# Binder substitutions against a Mesorhizobium aconitase X swivel domain protein

The target is an aconitase X swivel domain-containing protein from an unclassified Mesorhizobium, and the sequence may cover only one domain.

Target sequence: MISDALPILALEKPINLWGGLDPRDGTITDGGHPQRGQSIAGKVVILPGTHGSSSGVSILIDAVRRGFGPAAIVVRRPDPQIAIASLLARELYGTTLPVKVANADEYSQLEKQRSISVAHLFPSRDQNS

Starting minibinder: MSKNLSKEEKREILLEAAKNDLEEQKYVIAKYISEEELDEFVKKYPEEKKLVEEIKKKKKKLQ

All structures and effects on binding described here are computed, not measured, and may be mistaken.

## Round 1

A18→M/E47→L/E48→Y gives a much poorer predicted binder than the starting design, which serves as the reference. Binder M18 still lies against target S58, and Y48 against target A83 and V99, but L47 keeps only V101 of the target's K100 and V101. Binder L14 also leaves target L88, and binder L22 leaves target S54 and Q81. The bulkier residues may unseat the helices, although no single substitution can be blamed.

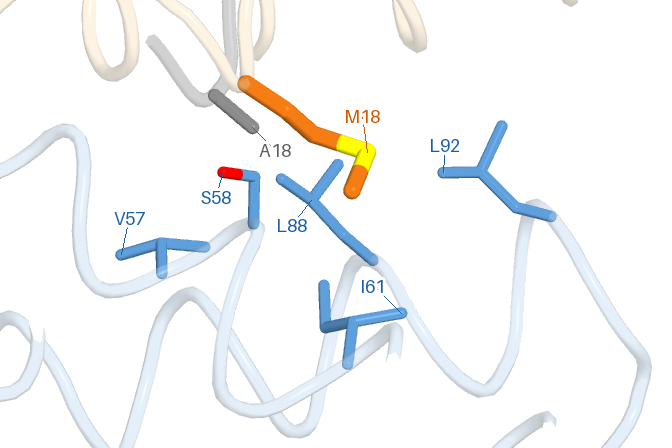
A18→M beside target V57, S58, I61, L88 and L92, with the old side chain gray, the new one orange and target residues blue. These views use one predicted model apiece and draw its polar contacts as dashes; the text counts only contacts that most of the models share.

## Round 2

With L14→Q/A18→G, computed binding goes down sharply. Binder L14, in the first helix, rests on target L88 and L92, whereas Q14 hydrogen-bonds to target S58 and Y93. G18 bonds through its backbone to target S55. Binder K10 reaches target L92 and Y93, but binder R11 and L15 both leave L92. The new polar contacts apparently do not repay the disrupted hydrophobic packing.

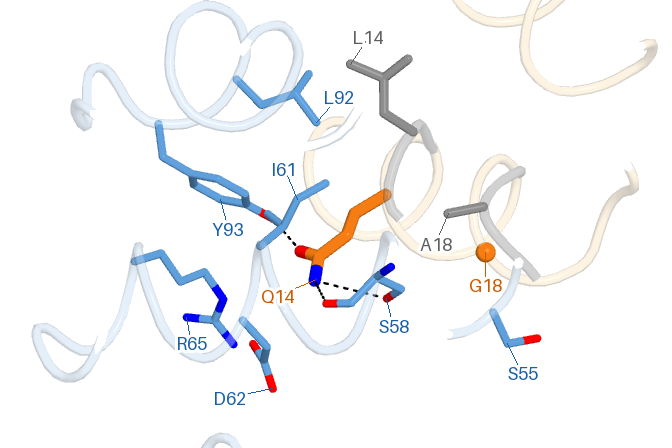
L14→Q/A18→G near target S55, S58, I61, D62, R65, L92 and Y93, with the old binder superposed on the new pose.

## Round 3

K10→Y/D21→L makes the modelled interaction far weaker. In the reference, binder K10 only grazes target E91, and binder D21, in the loop after the first helix, only grazes target S54. The variant cannot be placed reliably on the target, a result these marginal contacts do not explain.

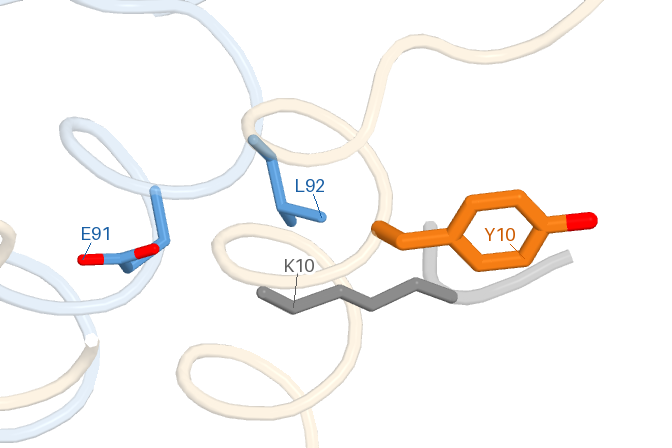
K10→Y near target E91 and L92, overlaid on the earlier design's pose.

## Round 4

The A18→V/K19→R/F41→I variant is a far poorer predicted binder, with no dependable bound structure. In the reference, binder A18 sits against target S58, the K19 backbone bonds to target S55, and F41, in the third helix, covers target S86, L87 and R90. Isoleucine may not replace that broad ring, and β-branched valine may fit poorly at 18, but the effects are not separated.

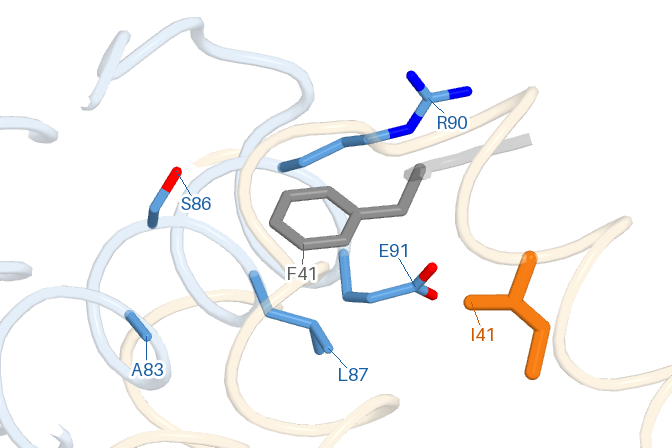
F41→I near target A83, S86, L87, R90 and E91, overlaid on the earlier design's pose.

## Round 5

K19→L alone sends computed binding steeply down. This binder position, at the end of the first helix, keeps its backbone hydrogen bond to target S55 and adds contact with target S58. Farther away, binder I29 loses target L87, and binder E40 loses its salt bridge to target R90. Fitting leucine against the serine may shift the whole binder at the expense of those contacts.

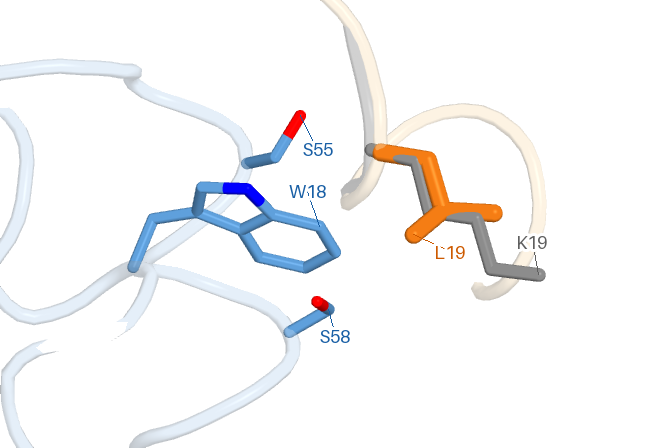
K19→L with target W18, S55 and S58.

## Round 6

Under R11→E/E37→G, the modelled interaction gets much weaker and the binder's placement becomes uncertain. Binder R11 normally leans on target L92, while binder E37 lies near the like-charged target E91. Any relief from removing that repulsion may be outweighed by glycine loosening the third helix, or by the shorter, acidic side chain at 11.

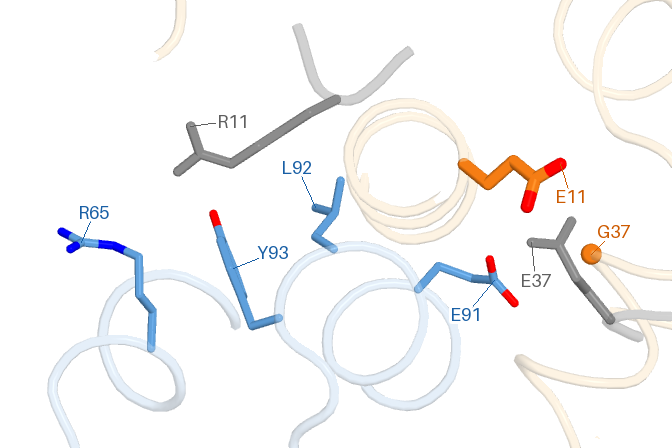
R11→E/E37→G near target R65, E91, L92 and Y93, overlaid on the earlier design's pose.

## Round 7

A18→L/Q25→F/E47→W produces a much poorer predicted binder that has no trustworthy pose. Binder Q25, in the second helix, ordinarily hydrogen-bonds to the backbone of target S54 while touching V57 and I84, and phenylalanine cannot make that bond. The other substitutions add bulk facing target S58, K100 and V101, so crowding is also plausible.

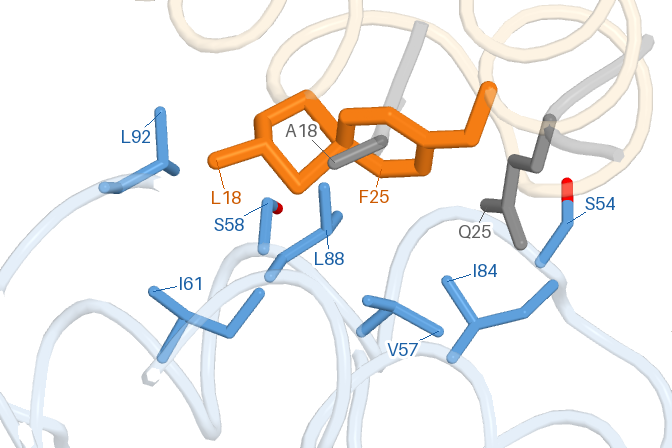
A18→L/Q25→F with target S54, V57, S58, I61, I84, L88 and L92.

## Round 8

Y45→N yields a better predicted binder and becomes the reference. Binder Y45, in the loop after the third helix, lies against target T96 and P98, whereas N45 only brushes target S86, L97, P98, V99 and R125. The contacts offer no clear explanation, though a small polar residue may let the loop settle more easily than the ring does.

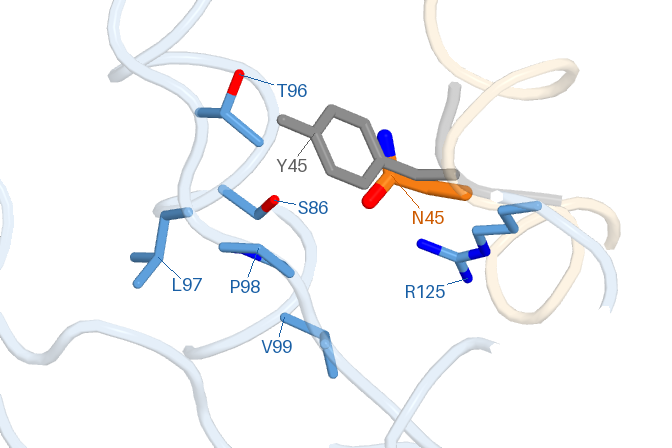
Y45→N with target S86, T96, L97, P98, V99 and R125.

## Round 9

Computed binding goes far down with P46→E/E48→Q/L51→Q, and no reliable complex emerges. In the reference, binder P46 touches target R125, E48 touches target A83, and L51, in the fourth helix, covers target A83 and I84. Losing the loop's rigid proline or putting an amide on that hydrophobic patch could each be costly.

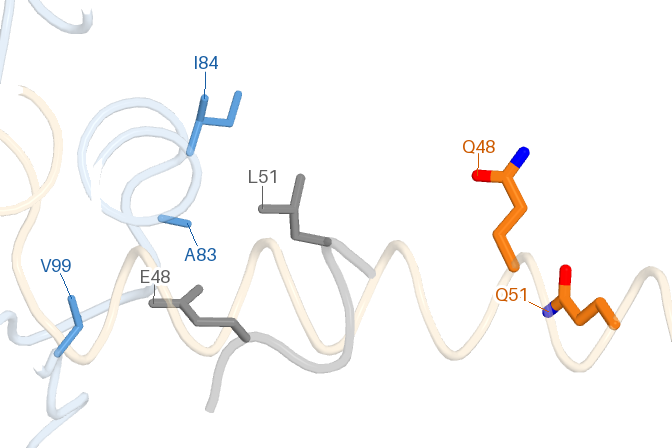
E48→Q/L51→Q near target A83, I84 and V99, overlaid on the earlier design's pose.

## Round 10

Q25→K by itself makes the modelled interaction much weaker, leaving the binding mode unresolved. The binder's glutamine combines a hydrogen bond to the target S54 backbone with packing against target V57 and I84. Lysine probably cannot reproduce that geometry, and would bring a charge into nonpolar surroundings.

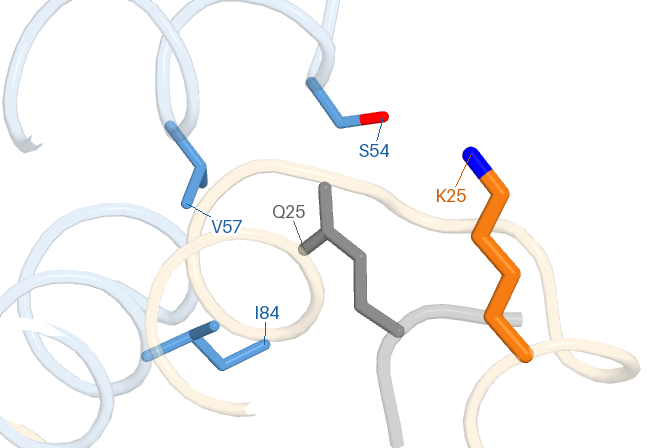
Q25→K near target S54, V57 and I84, overlaid on the earlier design's pose.

## Round 11

K19→N leaves computed binding essentially unchanged, and the reference stays. Binder N19 retains the backbone hydrogen bond to target S55 and adds one to target S58, without evident benefit. Together with round 5, this suggests that the position needs no positive charge but accepts a small polar side chain more readily than leucine.

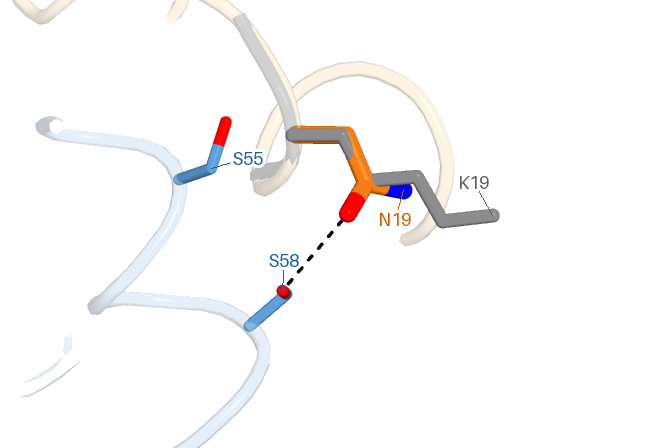
K19→N with target S55 and S58.

## Round 12

Q25→I/E40→D is a much poorer predicted binder. Binder I25 keeps target V57 but loses I84 and the hydrogen bond to the S54 backbone. Binder D40 forms a salt bridge with target R90, which E40 scarcely reaches in this reference, while binder K44 and P46 both lose target R125. Given round 10, removal of the glutamine is the likelier cause.

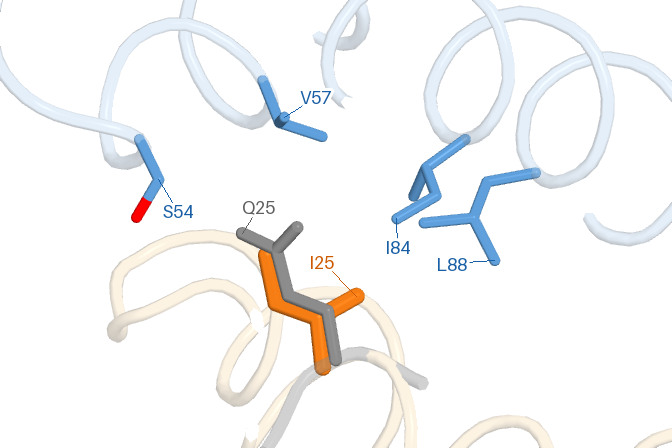
Q25→I with target S54, V57, I84 and L88.

## Round 13

The modelled interaction gets far weaker with E37→Y/E40→I/P46→E, and the binder finds no credible position. The substitutions put largely nonpolar side chains opposite target E91 and R90 and remove the proline that meets target R125. Either could matter; P46→E also occurs in round 9, but is isolated in neither round.

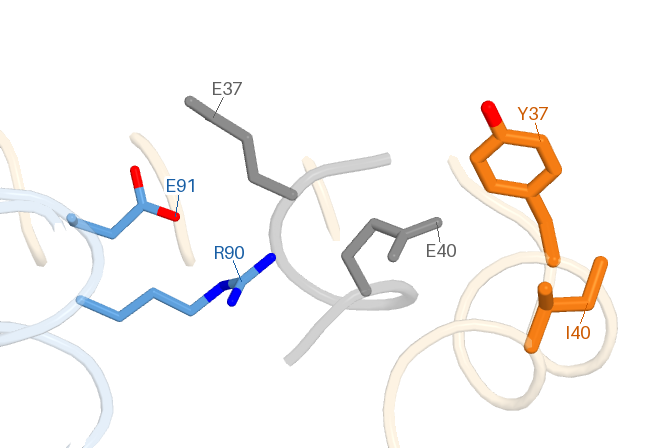
E37→Y/E40→I near target R90 and E91, overlaid on the earlier design's pose.

## Round 14

K44→R/N45→T/E48→K brings computed binding down heavily, with no well-defined pose. Binder K44 already sits near the like-charged target R90 and bonds through its backbone to target R125. Arginine preserves that repulsion, threonine adds branching in the loop, and lysine reverses the charge beside target A83. Extra positive charge may be unwelcome near the target's arginines.

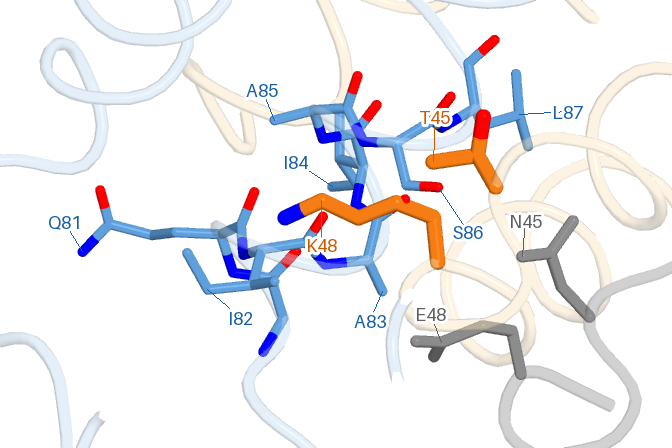
E48→K/N45→T near target P80, Q81, I82, A83, I84, A85, S86 and L87, overlaid on the earlier design's pose.

## Round 15

K19→I/Q25→K/P46→R makes a far poorer predicted binder whose placement is unreliable. Q25→K is enough to do this alone in round 10. Little can therefore be concluded about binder I19 beside target S55, or about binder R46, which replaces the proline facing target R125 with a like charge.

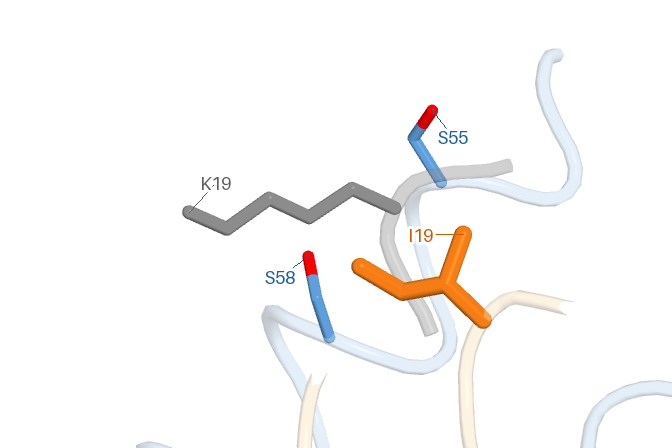
K19→I near target S55 and S58, overlaid on the earlier design's pose.

## Round 16

With E48→Q/K56→L, the modelled interaction gets stronger, and both substitutions enter the reference. Binder Q48 touches target A83 as E48 does, position 56 in the fourth helix has no persistent target contact with either residue, and binder P46 loses target R125. The contacts do not account for the gain. A neutral amide may suit the nonpolar A83, or leucine may stabilize the helix. E48→Q now seems an unlikely sole cause of the loss in round 9.

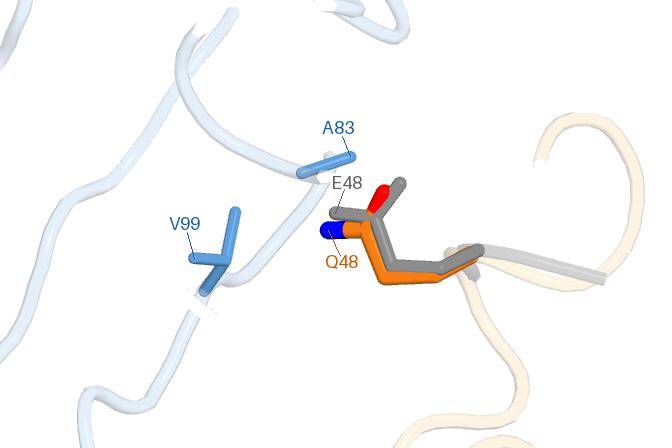
E48→Q with target A83 and V99.

## Round 17

Computed binding goes up with E40→D/K44→E/K50→E, which becomes the reference. Where binder K44 faces target R90 with a like charge, E44 lies against it in a salt bridge, and also bonds through its backbone to target R125. Binder D40 gives up the bridge to R90 that E40 makes in the preceding reference, and binder E50 just reaches target P78. Binder L38 gains target L87, and binder Q48 gains target V99. The charge reversal at 44 is the most plausible contributor, although it is not tested alone.

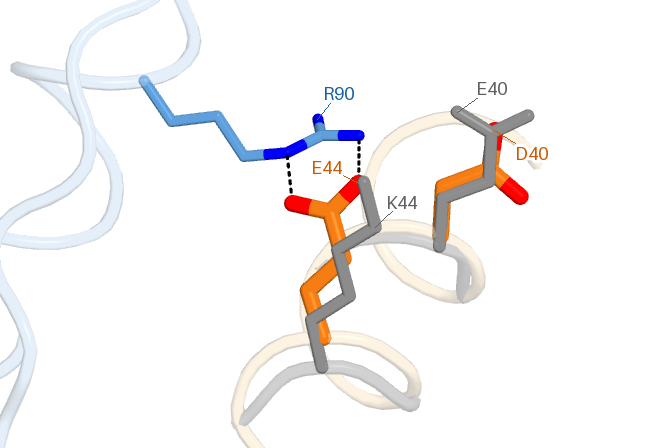
K44→E/E40→D with target R90.

## Round 18

L15→Y/L22→A/I29→A leaves the modelled interaction much weaker. Binder Y15 meets target I61 instead of L92. Binder A22 keeps the backbone bond to target S54 but loses leucine's packing against S54, P80 and Q81. Binder A29 merely skims target L87, where isoleucine covers I84, L87 and L88. Binder K26 also leaves target I84, and a new contact between binder I33 and target L87 apparently cannot offset the lost nonpolar surface.

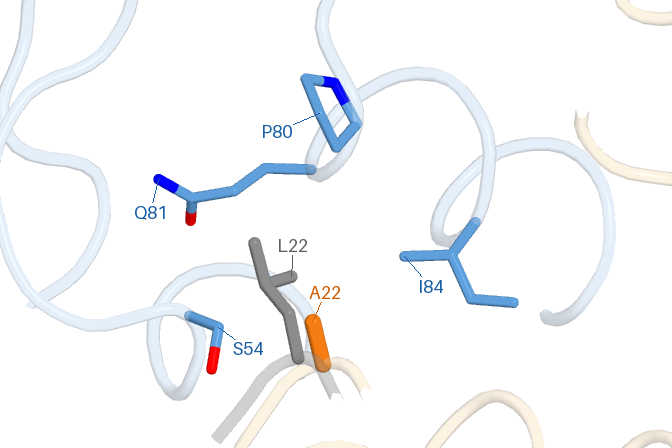
L22→A with target S54, P80, Q81 and I84.

## Final design and target preferences

The best design comes from round 17 and carries E40→D/K44→E/Y45→N/E48→Q/K50→E/K56→L. It is a far better predicted binder than the starting design, and its interface is modelled with confidence.

Final minibinder: MSKNLSKEEKREILLEAAKNDLEEQKYVIAKYISEEELDDFVKENPEQKELVEEILKKKKKLQ

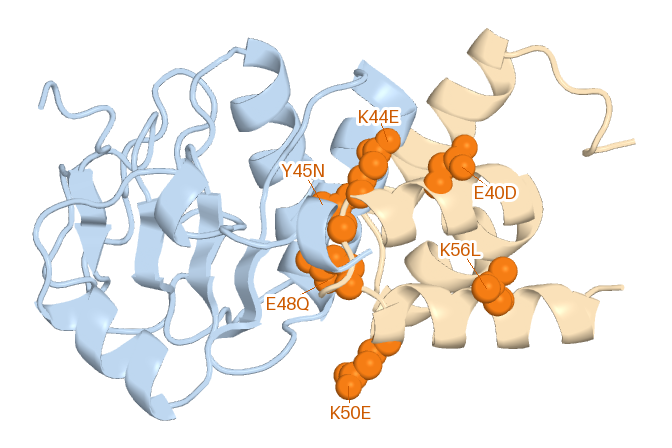
The whole final complex, with the target pale blue, the binder pale orange and side chains that differ from the start as orange spheres.

The predictions favor keeping hydrophobic cover over the target's helices: binder L14 and L15 at target L92, L22 at P80 and Q81, I29 at I84, L87 and L88, F41 at S86, L87 and R90, and L51 at A83 and I84. Most of this evidence comes from combined substitutions, so individual contributions are uncertain.

Around target S54, S55 and S58, the predictions favor precise polar contacts, largely from the binder's backbone. Binder position 25 appears to need glutamine, position 19 accepts lysine or asparagine, and no variant replacing alanine at 18 is retained.

Toward target R90 and R125, the models favor acidic partners, supplied by binder E44 and E47 respectively. The adjoining binder loop does best with P46, a small polar N45 and a neutral Q48. The predictions argue against leucine at binder position 19, lysine at 25, shrinking the hydrophobic side chains and, more tentatively, adding positive charge near the target's arginines.